# Nanobody mutations at the surface of NsrR

A helix-borne aspartate marks this site on the HTH-type transcriptional repressor NsrR, offering its negative charge to arginines in the starting nanobody's CDR3. CDR2 lies against another helix, while CDR1 and several framework residues complete the interface. All structures and outcomes here are computational predictions, with no experimental check.

Target sequence: MQLQTTTDYGIRIMCCLYDKDELITAPELSEQLGIPYPYLNKVLGQLRQAGLIEVVRGRFGGYRIMAGAEGITLYDIIKTMEGEIWVNPCLHKDGICTRNAIDICPVHKILESAQKQLIHSLAGVSLSEIADGNRKPLEGN

Starting nanobody: QVQLVESGGGLVQVGGSLRLSCVVSGSFSADDYVGWYRQAPGKRREMVADIIFEDEEVYAGSVKGRFTISRDNAKKTSYLQMNNVKPEDTGVYYCRLRNRRIYWGQGTQVTVSS

Computed backbone of the complex, before any changes:
Amino acid sequence: MQLQTTTDYGIRIMCCLYDKDELITAPELSEQLGIPYPYLNKVLGQLRQAGLIEVVRGRFGGYRIMAGAEGITLYDIIKTMEGEIWVNPCLHKDGICTRNAIDICPVHKILESAQKQLIHSLAGVSLSEIADGNRKPLEGN
Amino acid sequence: QVQLVESGGGLVQVGGSLRLSCVVSGSFSADDYVGWYRQAPGKRREMVADIIFEDEEVYAGSVKGRFTISRDNAKKTSYLQMNNVKPEDTGVYYCRLRNRRIYWGQGTQVTVSS
Repeated sequence: MQLQTTTDYGIRIMCCLYDKDELITAPELSEQLGIPYPYLNKVLGQLRQAGLIEVVRGRFGGYRIMAGAEGITLYDIIKTMEGEIWVNPCLHKDGICTRNAIDICPVHKILESAQKQLIHSLAGVSLSEIADGNRKPLEGN
Repeated sequence: QVQLVESGGGLVQVGGSLRLSCVVSGSFSADDYVGWYRQAPGKRREMVADIIFEDEEVYAGSVKGRFTISRDNAKKTSYLQMNNVKPEDTGVYYCRLRNRRIYWGQGTQVTVSS
């Protein structure tokens, strides 16, 4: 599994908006975060559609985190940008094992366990922890 | 289109138990994520418990072993069973529904008294 570049952009935007106590315009986000403007607009649209951010229109408008959404997790951002996370095709909701052995395949069970651990790790990381890590690297140990 | 209504909040003594309920009106699928979040005075909202992909349950470290999230899809309801409550558990508790979009309830106050 490899996260898309737009997922990294989504994480940067959410962290930036979390850190600031003000509305931030799309041009400001593009400049500060090094995100090309066409991709920025797409990612802002996805985050807004998912209810993570809101836009305030007008002369002094901009973007901010939706009220209450500041408590979301890294998993929420990744799900917004990627949808469901699949370690292997046979774990996909519509997935079919080419050997027709999903129910008894030991590799399938191992990959299912690995996917659970990945999801638990991502769902355990709050937006505040990500934002603090941008000022200083998070310590995993 | 989707509305979430929390109930069951109130005053509870340290070490006591409380059960929160969240009823969803409108669209509700077994594949939708349900969760409980809380906001203590002067703090930002934080995750307490989520049921996410493939019914996996995720808990904040501070509530593991004390709180249990569950759901009843037929009743379009999620529950947070709070056992052995502590003063740190005081706050407004919000239920959450997630499909393509995140939806929040209005919140219910939980106050833990000594």

Numbering is sequential along each chain and follows no antibody scheme. Mutations are always in the binder, and each mutant is built on and compared with the incumbent, the best design so far.

## 1. V58L

V58L in CDR2 ranks lower than the starting design and is discarded. The valine rests against target H120 and A123, whereas the leucine mutant cannot be placed reliably. Leucine is longer and branches farther from the backbone, which may suit this helix surface less well.

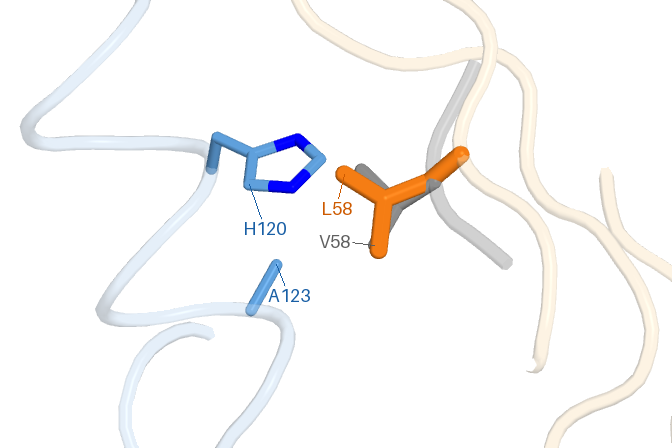
V58L near target H120 and A123, with the old side chain gray, the new one orange and target residues blue. Dashes in these pictures mark polar contacts in a single prediction; a bond that most other predictions lack is treated as absent in the text.

## 2. D31V+F53P

D31V+F53P is far inferior by the score and is dropped. In the incumbent, CDR1's D31 forms a salt bridge with target K93, and CDR2's F53 covers target E84, W86 and I119. The mutant has no dependable binding geometry, and the lost charge, the lost aromatic ring or both could be responsible.

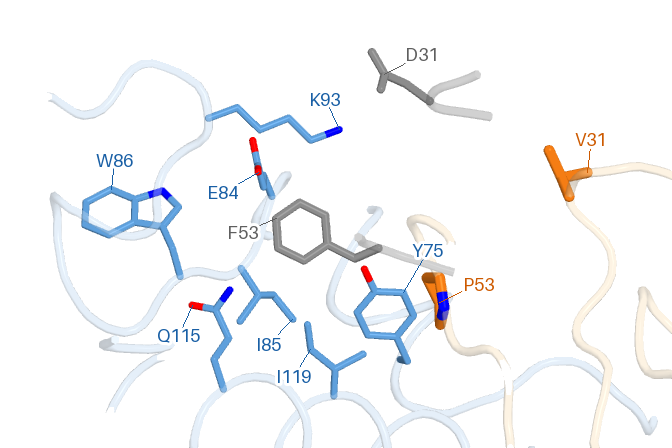
D31V+F53P with target E84, W86, K93 and I119.

## 3. E56V

E56V in CDR2 is predicted to bind more tightly and becomes the incumbent. The glutamate makes a salt bridge with target K116 and a hydrogen bond to target H120; valine simply nestles against both. Binder D55 takes over the salt bridge, and binder E57 gains a backbone hydrogen bond to the histidine. The benefit may come from adding nonpolar contact while neighbours satisfy the polar groups.

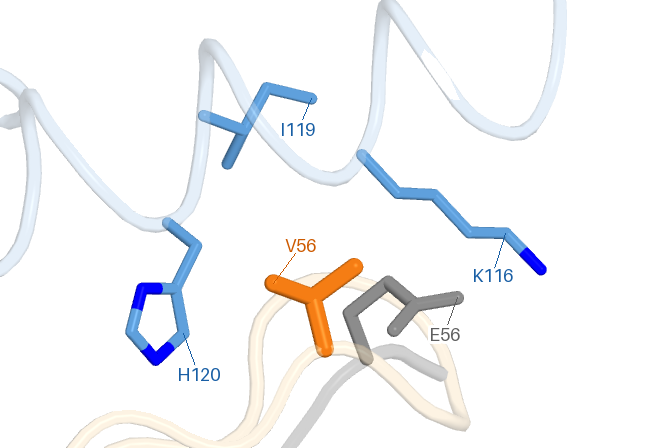
E56V beside target K116, I119 and H120.

## 4. V58R+R98K

V58R+R98K ranks far lower, so the incumbent stands. V58 ordinarily touches target H120 and A123, while CDR3's R98 pairs with target D76, lies along K79 and hydrogen-bonds to T80. No convincing complex emerges for the mutant. A long, charged replacement for valine is a plausible liability, but the mutations are not separated.

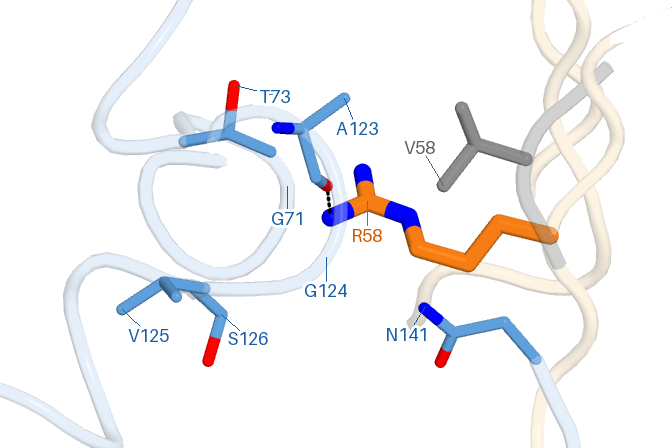
V58R with target T73, A123 and G124.

## 5. E57G+R96Y

E57G+R96Y is expected to be a much weaker binder and is rejected. The incumbent's E57 bonds to target H120 through its backbone, and its R96, in CDR3, forms a salt bridge with target D76. The new contacts are uncertain. Tyrosine cannot supply the positive charge, and glycine may loosen CDR2.

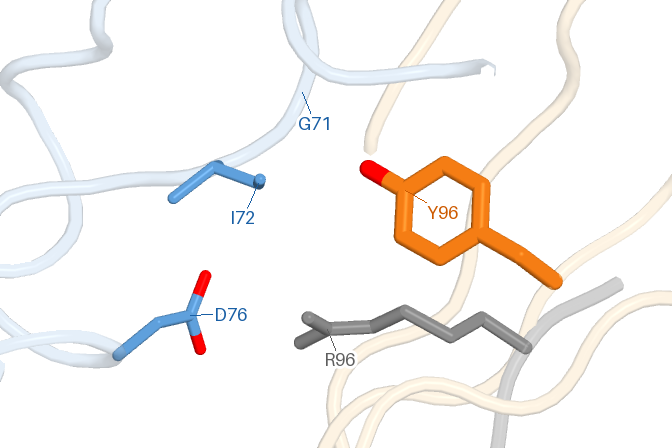
R96Y near target G71, I72 and D76.

## 6. R101G

R101G in CDR3 is predicted to be harmful and is not kept. Arginine lies across target A50 and G51, whereas glycine only grazes the alanine. This suggests that a substantial side chain is useful for covering the end of that helix.

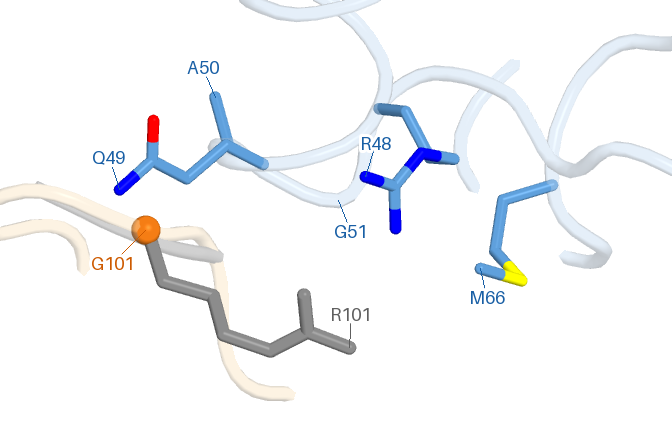
R101G with target R48, Q49, A50 and G51.

## 7. F53N+I102A

With F53N+I102A, the design ranks far below the incumbent, which remains. Before mutation, F53 contacts target I119, and CDR3's I102 leans on target L52 while sharing a main-chain hydrogen bond with target A50. The mutant's placement is unresolved. Both replacements shed hydrophobic surface, but neither can be blamed individually.

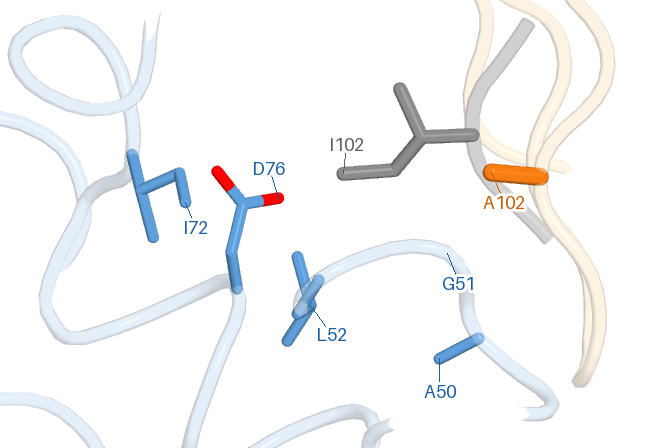
I102A near target A50, G51 and L52.

## 8. I52L+E54L

The CDR2 pair I52L+E54L is superior by the score and is carried forward. Binder L52 keeps isoleucine's contacts with target Y75 and I119. E54 has no consistent partner, but L54 settles against target Q115 and K116, whose side-chain methylenes can accommodate a nonpolar neighbour.

Elsewhere, binder D31 gains packing with target K93 and binder V56 with target I119, while the polar contacts of binder D55 and E57 disappear. L54 is a plausible source of the gain, although it is not tested alone.

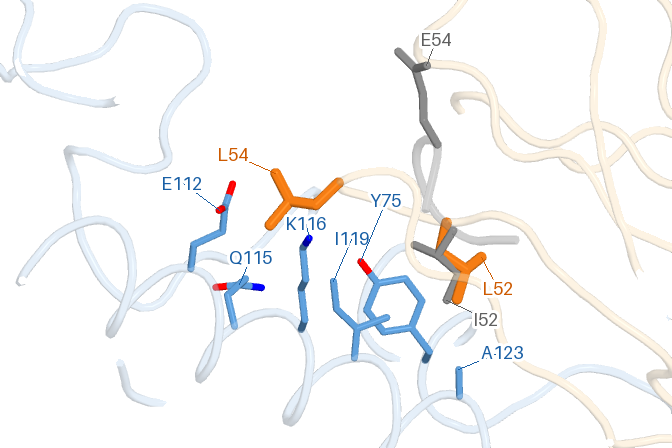
I52L+E54L with target Y75, Q115, K116 and I119.

## 9. Y33F+L52R

Y33F+L52R is predicted to bind far more weakly and is set aside. In CDR1, Y33 lies against target Y75 and K79 and hydrogen-bonds to target Y75 and E84; binder L52 meets target Y75 and I119. The mutant yields no trustworthy arrangement. Either removing the hydroxyl or forcing a charge into a hydrophobic contact could explain this.

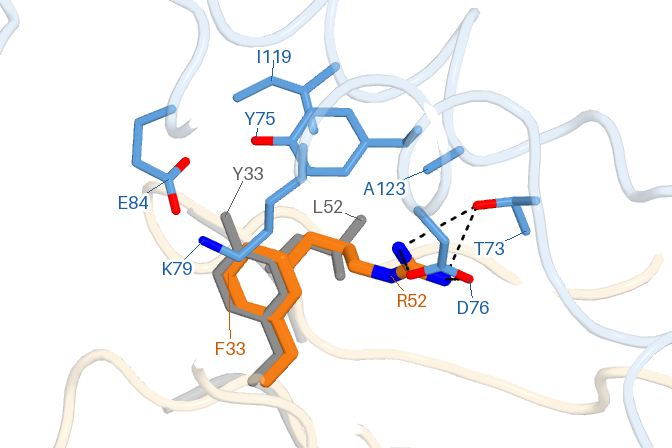
Y33F+L52R among target Y75, K79, E84 and I119.

## 10. R98G

R98G ranks about level with the incumbent and does not replace it. Glycine gives up arginine's contacts with target D76, K79 and T80, and binder F53 loses touch with target Q115. New hydrogen bonds from binder N99 to target K79 may compensate. A well-connected side chain can evidently be dispensable.

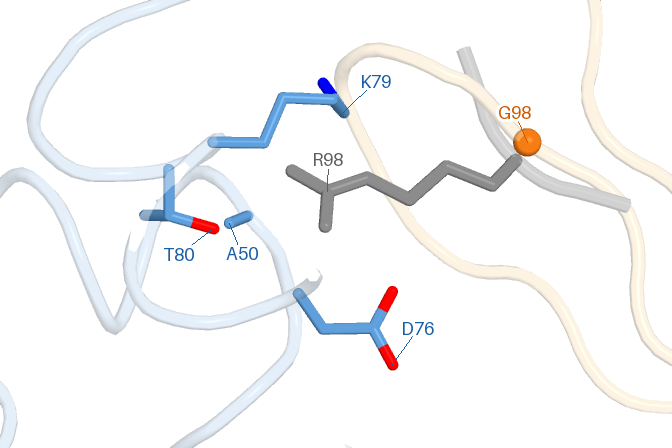
R98G with target D76, K79 and T80.

## 11. Y33F

On its own, Y33F is predicted to be harmless but no improvement, so tyrosine stays. Phenylalanine preserves the ring contacts with target Y75 and K79 without the hydrogen bonds. The hydroxyl therefore seems to matter little, pointing to L52R as the main problem in mutant 9.

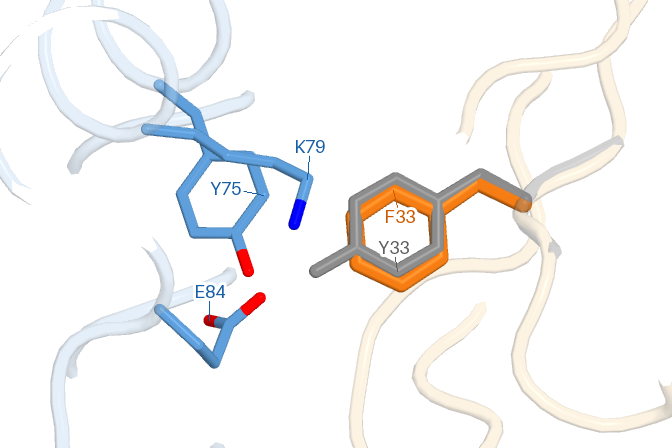
Y33F beside target Y75, K79 and E84.

## 12. F53Y+V58F

F53Y+V58F is inferior by the score and is not adopted. Y53 retains target E84 and I119, loses target W86 and Q115, and hydrogen-bonds to the target backbone at L91 and K93. F58 spreads from target A123 onto H120 and G124, and binder R44 gains a hydrogen bond to target Y18. These contacts do not readily explain the decline.

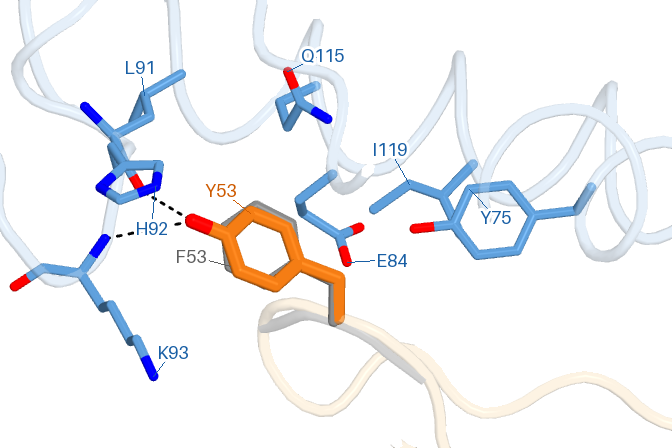
F53Y with target E84, L91, K93 and I119.

## 13. V58L+R98Y

V58L+R98Y ranks far lower, leaving the incumbent in place. L58 touches target H120 as well as A123. Y98 stays against target D76, K79 and T80 but forms no salt bridge, and binder N99 adds a backbone hydrogen bond to target K79. Since glycine is tolerated at 98, lost charge alone is an unlikely cause. V58L, unfavourable in mutant 1, may contribute, as may tyrosine's bulk.

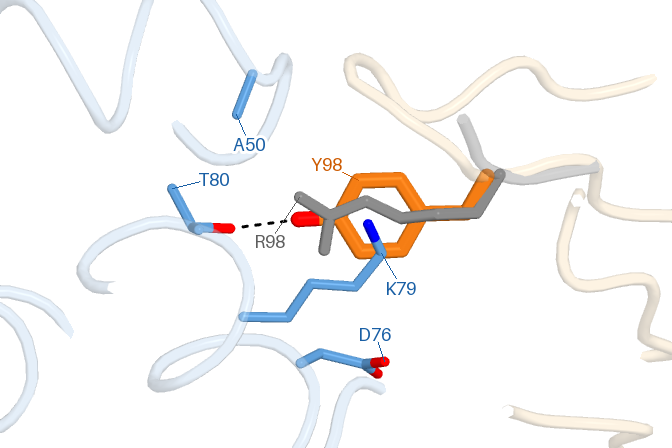
R98Y near target D76, K79 and T80.

## 14. V58I+R101Y

V58I+R101Y is expected to bind about as tightly as the incumbent, which is retained. I58 adds target H120 to valine's contact with A123. Y101 covers target Q49, A50 and G51 but lacks arginine's hydrogen bonds to the target backbone at R48 and Q49. Binder D31 also loses its packing against target K93. Valine-like branching at 58 and continued coverage at 101 may account for the tolerance.

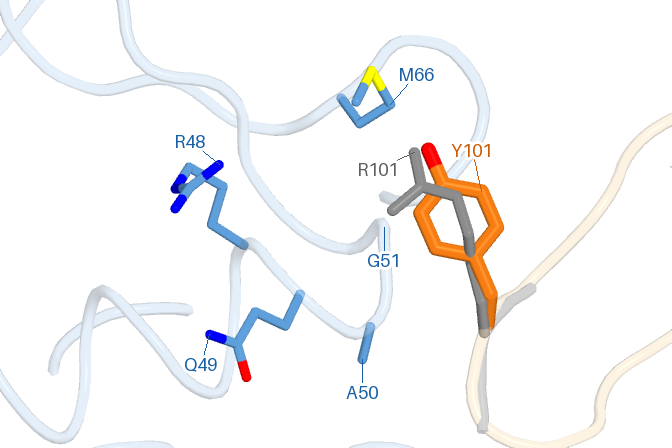
R101Y with target R48, Q49, A50 and G51.

## 15. R96E

R96E is predicted to be very harmful and is discarded. Arginine's salt bridge with target D76 becomes impossible, and no reliable docking remains. Repulsion between the glutamate and that aspartate is a likely explanation, and the lost bridge also fits mutant 5.

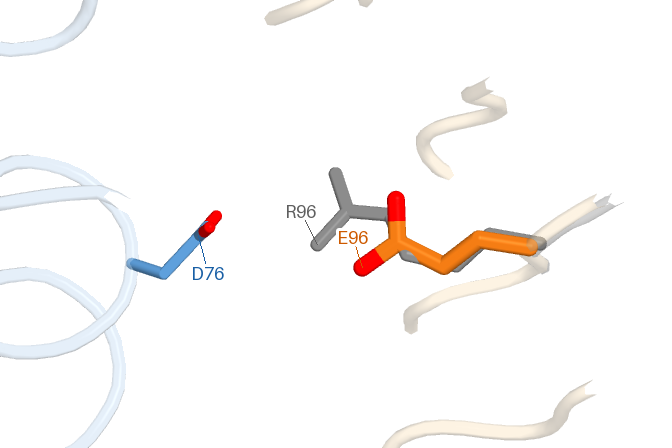
R96E and target D76.

## 16. F53P+I102L

F53P+I102L ranks higher and becomes the incumbent. Proline keeps contact with target E84 but relinquishes W86, Q115 and I119. Binder L54 now reaches target W86, and binder Y33 presses against target E84 while losing its hydrogen bond to target Y75. L102 preserves the main-chain bond to target A50 and the contact with target L52, and extends to target A69.

Neither mutation can be credited alone. Proline's acceptance here casts suspicion on D31V in mutant 2, although the surrounding CDR2 sequence has changed.

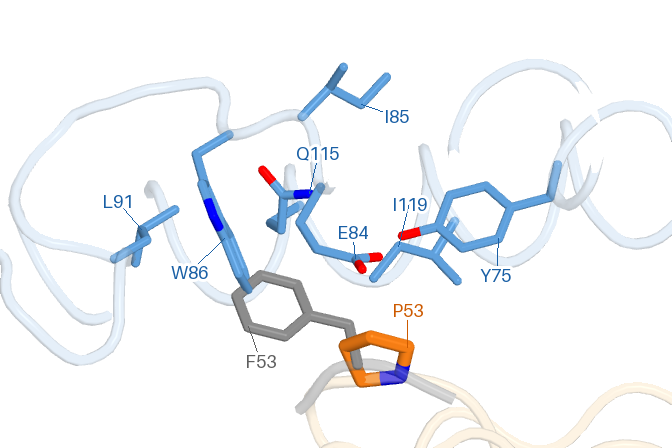
F53P with target E84, W86, Q115 and I119.

## The final design and what the site favours

The best design overall carries I52L+F53P+E54L+E56V+I102L. It ranks far higher than the start, and its interface is predicted with confidence.

Final nanobody: QVQLVESGGGLVQVGGSLRLSCVVSGSFSADDYVGWYRQAPGKRREMVADILPLDVEVYAGSVKGRFTISRDNAKKTSYLQMNNVKPEDTGVYYCRLRNRRLYWGQGTQVTVSS

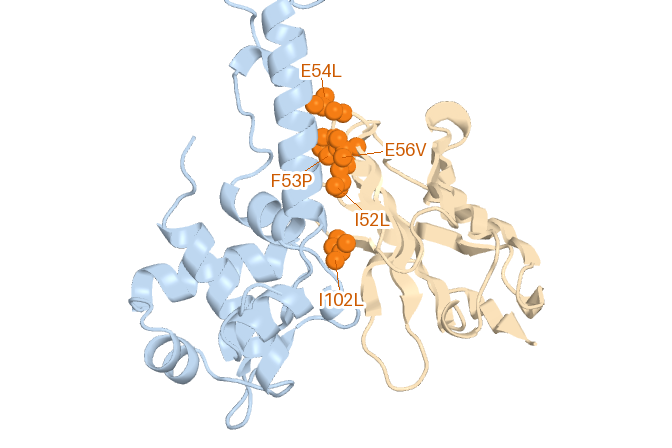
The whole final complex, with the target pale blue, the binder pale orange and side chains that differ from the start as orange spheres.

The predictions favour a positive charge at binder position 96, opposite target D76, together with a largely aliphatic CDR2. Binder L52, L54 and V56 cover target Y75, W86 and the helix from Q115 to H120, and proline fits at 53 in that setting. At 58, the preference appears to be for a β-branched residue, valine or perhaps isoleucine.

Elsewhere in the binder, tyrosine or phenylalanine serves at 33, a large side chain at 101 covers target A50 and G51, and a branched hydrophobe at 102 meets target L52. Binder D31 is probably worth keeping for its salt bridge with target K93, whereas binder R98 can give way to glycine. Framework residues Y37, R44, R45 and W104 also make contact, but their importance is untested.

The predictions argue against an acid at binder position 96, arginine at 52, leucine at 58 and glycine at 101. Arginine or phenylalanine at 58 and alanine at 102 also look unfavourable, though that evidence comes only from paired mutations.